Q: How does a binder grip a helical surface where a small hydrophobic patch lies among charged and polar side chains?

A: It has to cover the greasy part while leaving the polar groups access to water or new hydrogen-bond partners. That is the problem at this site on ribosomal RNA large subunit methyltransferase H from a Candidatus Saccharibacteria bacterium.

Q: Here is the target: MTITILSVGARPKAETATLLNDFLKRLPKHIRVNWQFIKHGNGTPEVSKQQEAELILRAIPAKTKVILLDEQGKQLSSPELARTVFGKADDVCFIIGGAYGVSKIVQDRAELVWSLGKLVYPHQLVRIIIAEQLYRAHSIHIGHPYHHA

And here is the starting minibinder, of 92 residues: GKKYADLDAKAESKDGLKVYVKARYILNPDGKVTAKAKVKPEKDVEKLSVEAVGHALNDKTKEASVLILAKDKDGKYHVISVTQKAKLKKLN

Structure prediction before any mutation:
Amino acid sequence: MTITILSVGARPKAETATLLNDFLKRLPKHIRVNWQFIKHGNGTPEVSKQQEAELILRAIPAKTKVILLDEQGKQLSSPELARTVFGKADDVCFIIGGAYGVSKIVQDRAELVWSLGKLVYPHQLVRIIIAEQLYRAHSIHIGHPYHHA
Amino acid sequence: GKKYADLDAKAESKDGLKVYVKARYILNPDGKVTAKAKVKPEKDVEKLSVEAVGHALNDKTKEASVLILAKDKDGKYHVISVTQKAKLKKLN
């Protein structure tokens, strides 16, 4: 099973990369997590989002479930996330957009739009939250006591 | 009123799929730009469904861009990008 995470913006700082790896290294070896950092666009919001959309769409792996992170998306409980990501063992691709979010063409490509709630988070923290939530969701899927339900 | 620009181009996907692209860019009175695009494979046996279209206008370069997300009969997605100089004409 491959989980791809497409994240617009610069590579993580060393401290952030350490935290991401601390959560994700606990996943079994047959679950591979691949990060791709997408160059942010330039110019007006519309032009920038168009540039980012091309890069994002070309980076989505074949035959994968596409989950977009967006404040306007559906909120999920930890058990719901576990069923969504690990229930069918299909490959999954997460998209974290840039400063202006994503354009409509990326939204239309997504099969699920996921919200972390109404608060706004910096991109580095969003990456850490996703890494922790993936570990938690996997723990629920296998019955490991990390999650206290 | 509305203004428009047309695009008629031959393009190729990353996988070597050759297509003809026809698009119309519409500049609405509120300043929003929309695009409608048709994609036809060069070989008829490769049926494509246009799933989504993205567009932008760069005012500095006077370039209009269209990004097309198409799906083939096997469910594979193709990304087609076309950029052209935009000469806006009145749409009645």

Where do they meet?

A: Binder strands 4, 5 and 6 lie against target helices bearing hydrophobic V47, A53, L57 and I105, polar Q50, and charged E54, R58 and R109. All structures and binding effects here come from computation, not measurement.

Q: With that as the working design, what does the binder swap V66S do?

A: V66, on strand 5, only grazes target Q50. The design comes out behind in the prediction. Serine grazes Q50 too, so contacts don't explain the loss; valine may support the strand better.

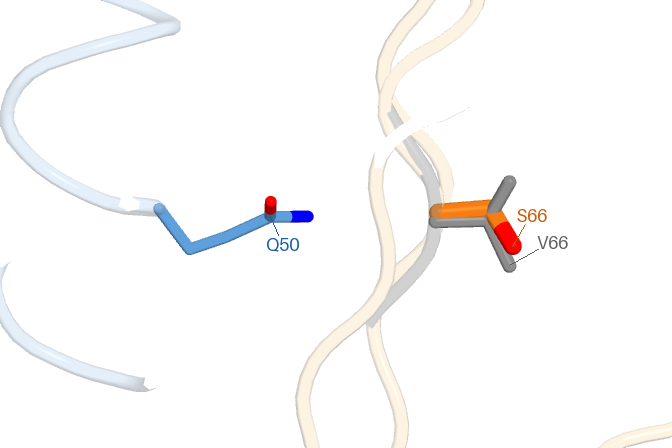
V66S beside target Q50, with the old side chain gray, the new one orange and the target blue. In every panel, a dashed line is a polar contact in that particular model; the text follows the consensus of the predictions, so the two can differ.

Q: What about A56K?

A: A56, on strand 4, rests against target V47 and Q50. The predicted loss is large, and the binder can no longer be placed reliably. Lysine is probably too long for this spot.

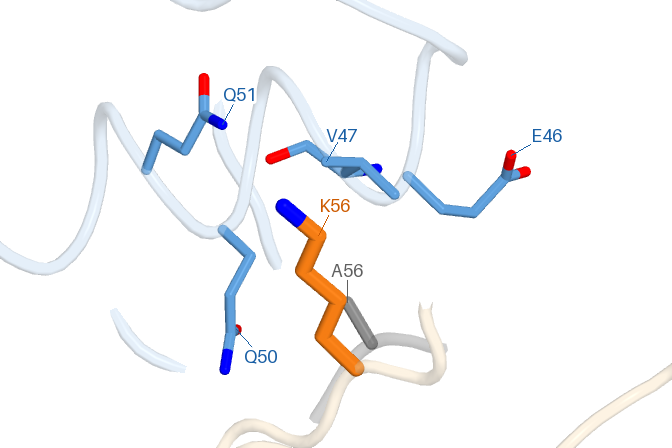
A56K laid onto the earlier pose, near target E46, V47, Q50 and Q51.

Q: And L67F+V79W?

A: L67, on strand 5, contacts target A53, E54, L57 and I105. V79, on strand 6, meets target L57 and R58, with a backbone hydrogen bond to R58. Predicted binding is about unchanged, but the pose differs. F67 touches target I129, while W79 lies against target L19, F23, L125, I128 and I129 and hydrogen-bonds to E132. This says little about aromatics at the original site, and neither swap is kept.

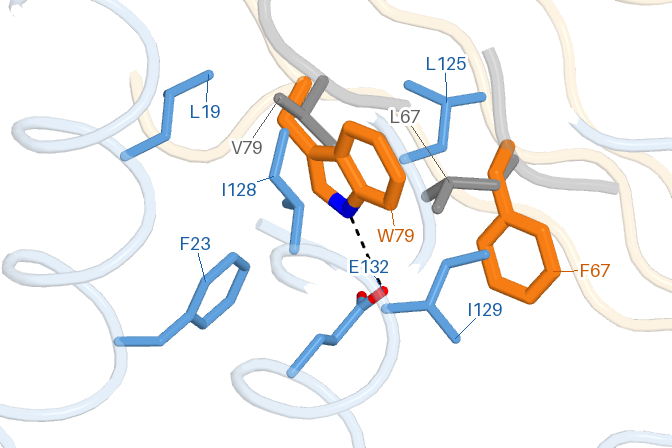
L67F+V79W, with the old binder laid onto the new pose, near target L19, F23, I129 and E132.

Q: Does V53I matter?

A: Binder V53, on strand 4, just brushes target I105. The prediction stays level. Isoleucine makes the same marginal contact, so its extra carbon apparently adds little, and valine stays.

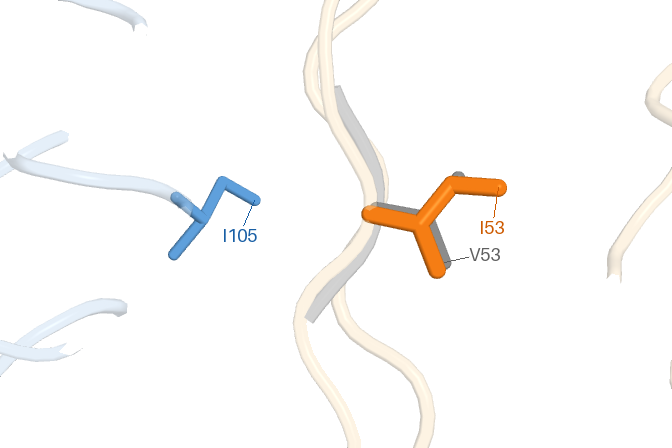
V53I beside target I105.

Q: How does Y77L fare?

A: Y77, on strand 6, lies against target R109. The swap is predicted to weaken binding. Leucine still reaches R109, but a flat aromatic ring probably suits arginine's charged, planar end better.

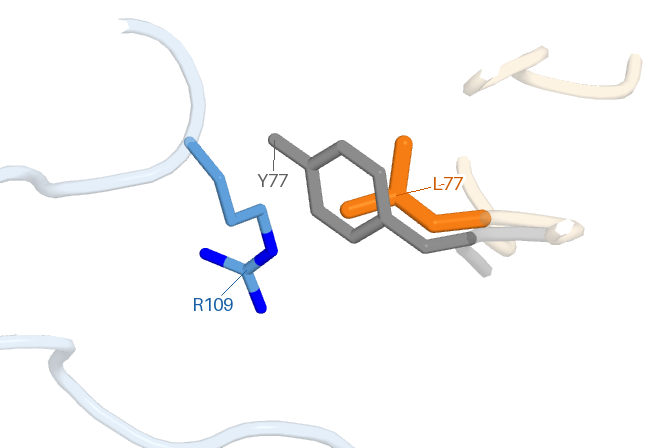
Y77L beside target R109.

Q: What happens with L67A?

A: L67 spans target A53, E54, L57 and I105. The swap is computed to be strongly unfavorable, and no dependable pose emerges. A lone methyl group presumably leaves the hydrophobic patch unfilled.

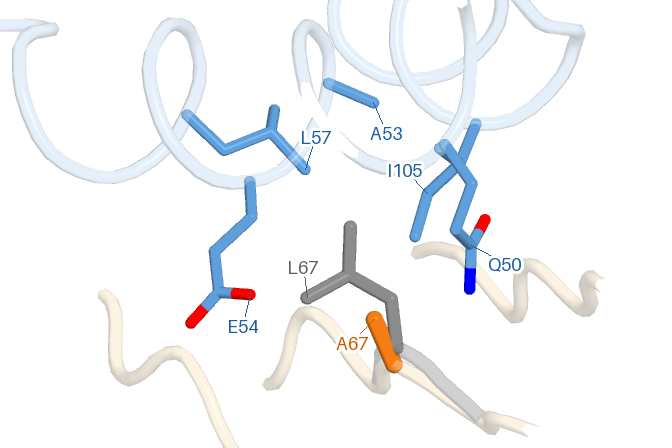
L67A laid onto the earlier pose, near target A53, E54, L57 and I105.

Q: And with L67I+Y77L?

A: The original residues cover that same patch and target R109, respectively. The pair comes out about even in the prediction and is not kept. I67 meets target Q50, A53, E54 and I105, and L77 still touches R109. Binder L69 picks up target L57, and binder S65 gains a backbone hydrogen bond to Q50, while A56 loses target V47 and V79 its bond to target R58. Since Y77L alone is unfavorable, L67I seems to compensate.

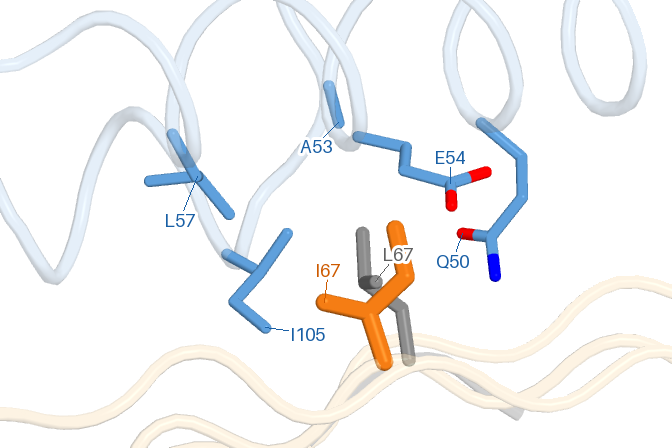
L67I among target Q50, A53, E54, L57 and I105.

Q: What does A52S+N58D do?

A: Both sit on strand 4, where A52 contacts target I105 and binder N58 skims target V47. This is a predicted gain, and it becomes the working design. S52 keeps I105 and adds packing and a hydrogen bond with target D108, while D58 still skims V47. The new bond is a plausible cause, but neither swap is tested alone.

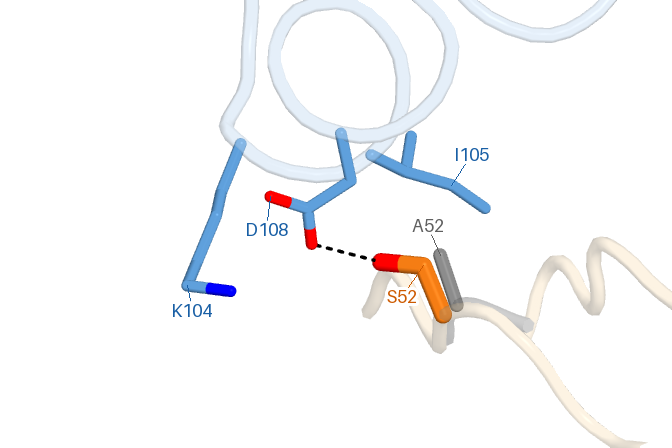
A52S near target K104, I105 and D108.

Q: How about K3L+A9K?

A: Both lie on strand 1, without lasting target contact. Computed binding hardly moves. The new residues make no lasting contact either, which probably explains it, and they are dropped.

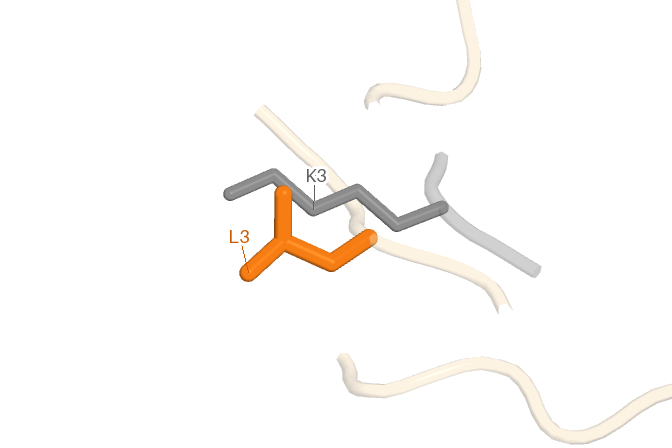
K3L, with no target residue close enough to draw.

Q: What of A56E?

A: A56 sits against target V47 and Q50. The design falls behind in the prediction. Glutamate contacts target Q50 and E46, and repulsion from E46 may outweigh a new hydrogen bond between binder S81 and target R58. Given the lysine result, size may matter too.

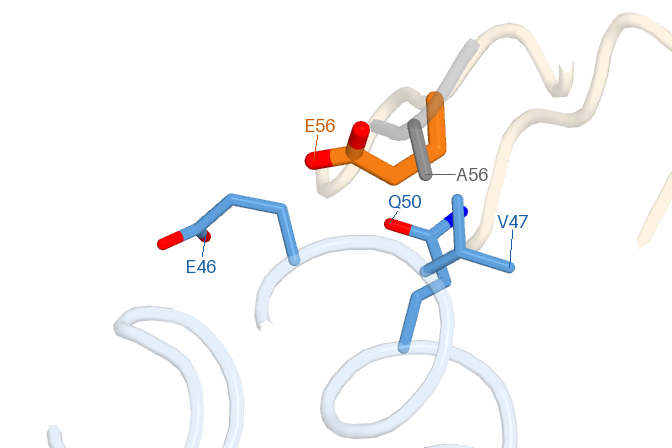
A56E near target E46, V47 and Q50.

Q: And A56W+V79Q?

A: A56 touches target V47 and Q50, and V79 target L57 and R58. Binding is predicted to weaken greatly. The pose shifts, with W56 against target Q50 and E54 and Q79 retaining only L57. Binder G54 and S65 lose hydrogen bonds to Q50. Tryptophan's bulk may displace the sheet, though either swap could be responsible.

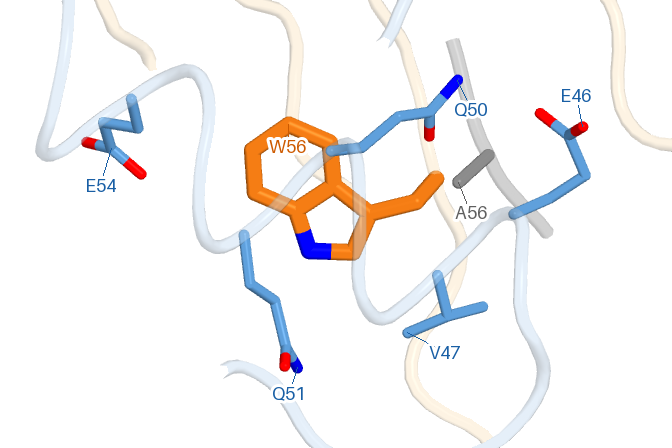
A56W near target V47, Q50 and E54.

Q: What follows from H55A?

A: H55, on strand 4, has a backbone hydrogen bond with target Q50. The design comes out ahead in the prediction, so H55A joins the working design. A55 scarcely touches Q50, binder S65 now packs against it, and V79 loses its backbone bond to target R58. These contacts don't clearly explain the gain; a smaller side chain may let the strands settle differently.

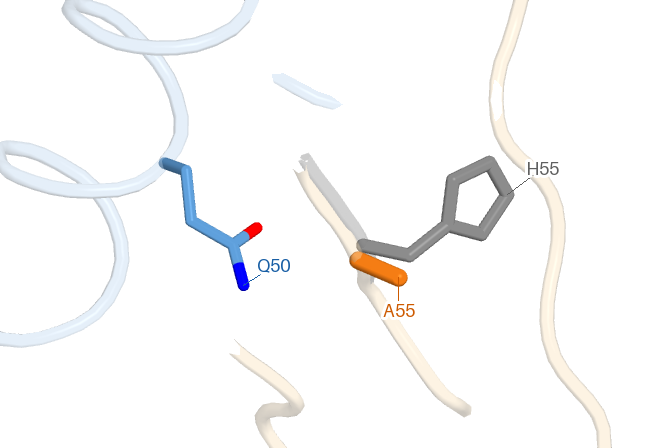
H55A beside target Q50.

Q: What about its neighbor, with G54L?

A: Binder G54 makes a backbone hydrogen bond to target Q50. The swap is computed to be unfavorable. Leucine reaches target Q50 and I105, but that bond disappears, along with S65's bonds to Q50 and A56's contact with target V47. Glycine probably allows a closer approach.

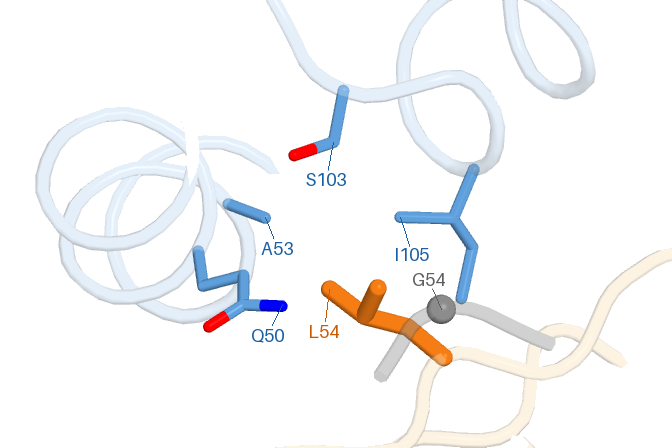
G54L near target Q50, A53, S103 and I105.

Q: How does Y77A compare?

A: It replaces the ring lying against target R109. The result is a predicted loss. Alanine makes no persistent target contact, and V79 loses touch with target R58. As with leucine, the missing ring is the likely cause.

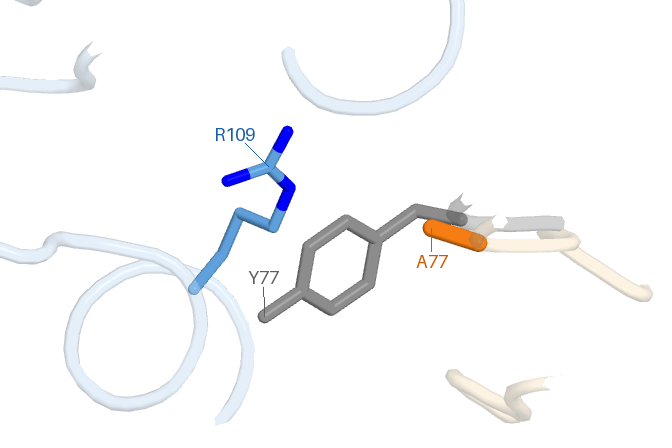
Y77A beside target R109.

Q: And I80L?

A: I80, on strand 6, has no stable contact with the target. The swap is predicted to strengthen binding and enters the working design. L80 has none either, but binder D58 now packs against target V47 and S81 hydrogen-bonds to target R58. Meanwhile A56 loses V47, and S65 loses its packing and backbone bond with target Q50. The effect looks indirect, perhaps through a change in how the sheet sits.

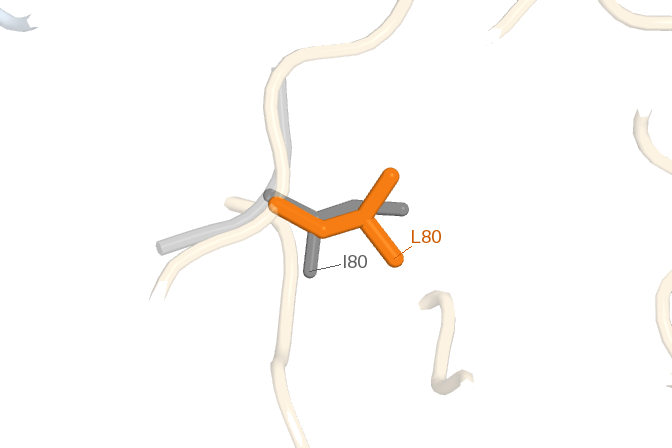
I80L, with no target residue near enough to show.

Q: What does G54F+S81V do?

A: G54 has its backbone bond to target Q50, and S81, on strand 6, hydrogen-bonds to target E54 and R58. The design lands far behind in the prediction. F54 keeps the bond and contacts target Q50, S103 and I105, while V81 hardly reaches E54 or R58. The lost hydroxyl, the added bulk or both could be responsible.

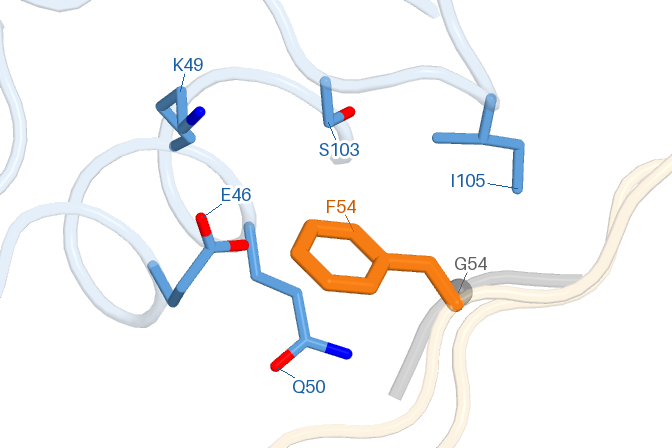
G54F near target Q50, S103 and I105.

Q: And V66Q+Y77D?

A: V66 grazes target Q50, and Y77 rests on target R109. Together the swaps bring a large predicted loss. Q66 still grazes Q50, and D77 forms a salt bridge with R109. An exposed charge pair may be a poor substitute for the ring, but V66Q may contribute too.

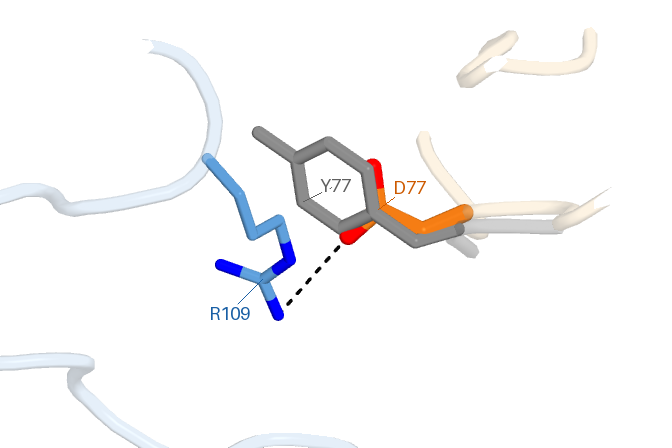
Y77D beside target R109.

Q: Which design is best overall?

A: The one carrying A52S+H55A+N58D+I80L, which comes out far ahead of the start in the prediction and has a confidently modelled interface. Its sequence is: GKKYADLDAKAESKDGLKVYVKARYILNPDGKVTAKAKVKPEKDVEKLSVESVGAALDDKTKEASVLILAKDKDGKYHVLSVTQKAKLKKLN

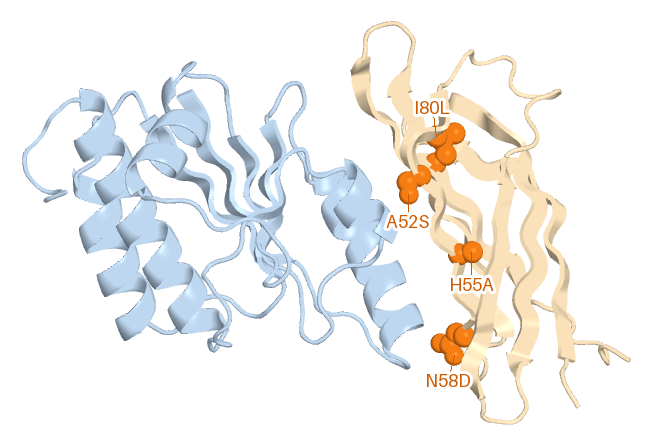
The final complex, with the target pale blue, the binder pale orange and the side chains of A52S+H55A+N58D+I80L as orange spheres.

Q: So what does this target want from a binder?

A: The predictions favor a hydrophobic center: a branched side chain such as binder L67 over target Q50, A53 and E54, with L69 against target I105 and R109, and V79 against target L57 and R58. Tyrosine at binder 77 is the preferred partner for R109.

Around these, the favored design uses small hydrogen-bonding residues: S52 for target D108, S65 and the G54 backbone for target Q50, and S81 for target E54 and R58. Binder D58 and the loop residue K14 add contacts with target V47 and R58, respectively. Binder A55, V66 and L80 are favored despite little direct contact.

The predictions argue against bulk at binder 54, long or charged side chains at 56, shrinking 67 to alanine and removing the ring at 77.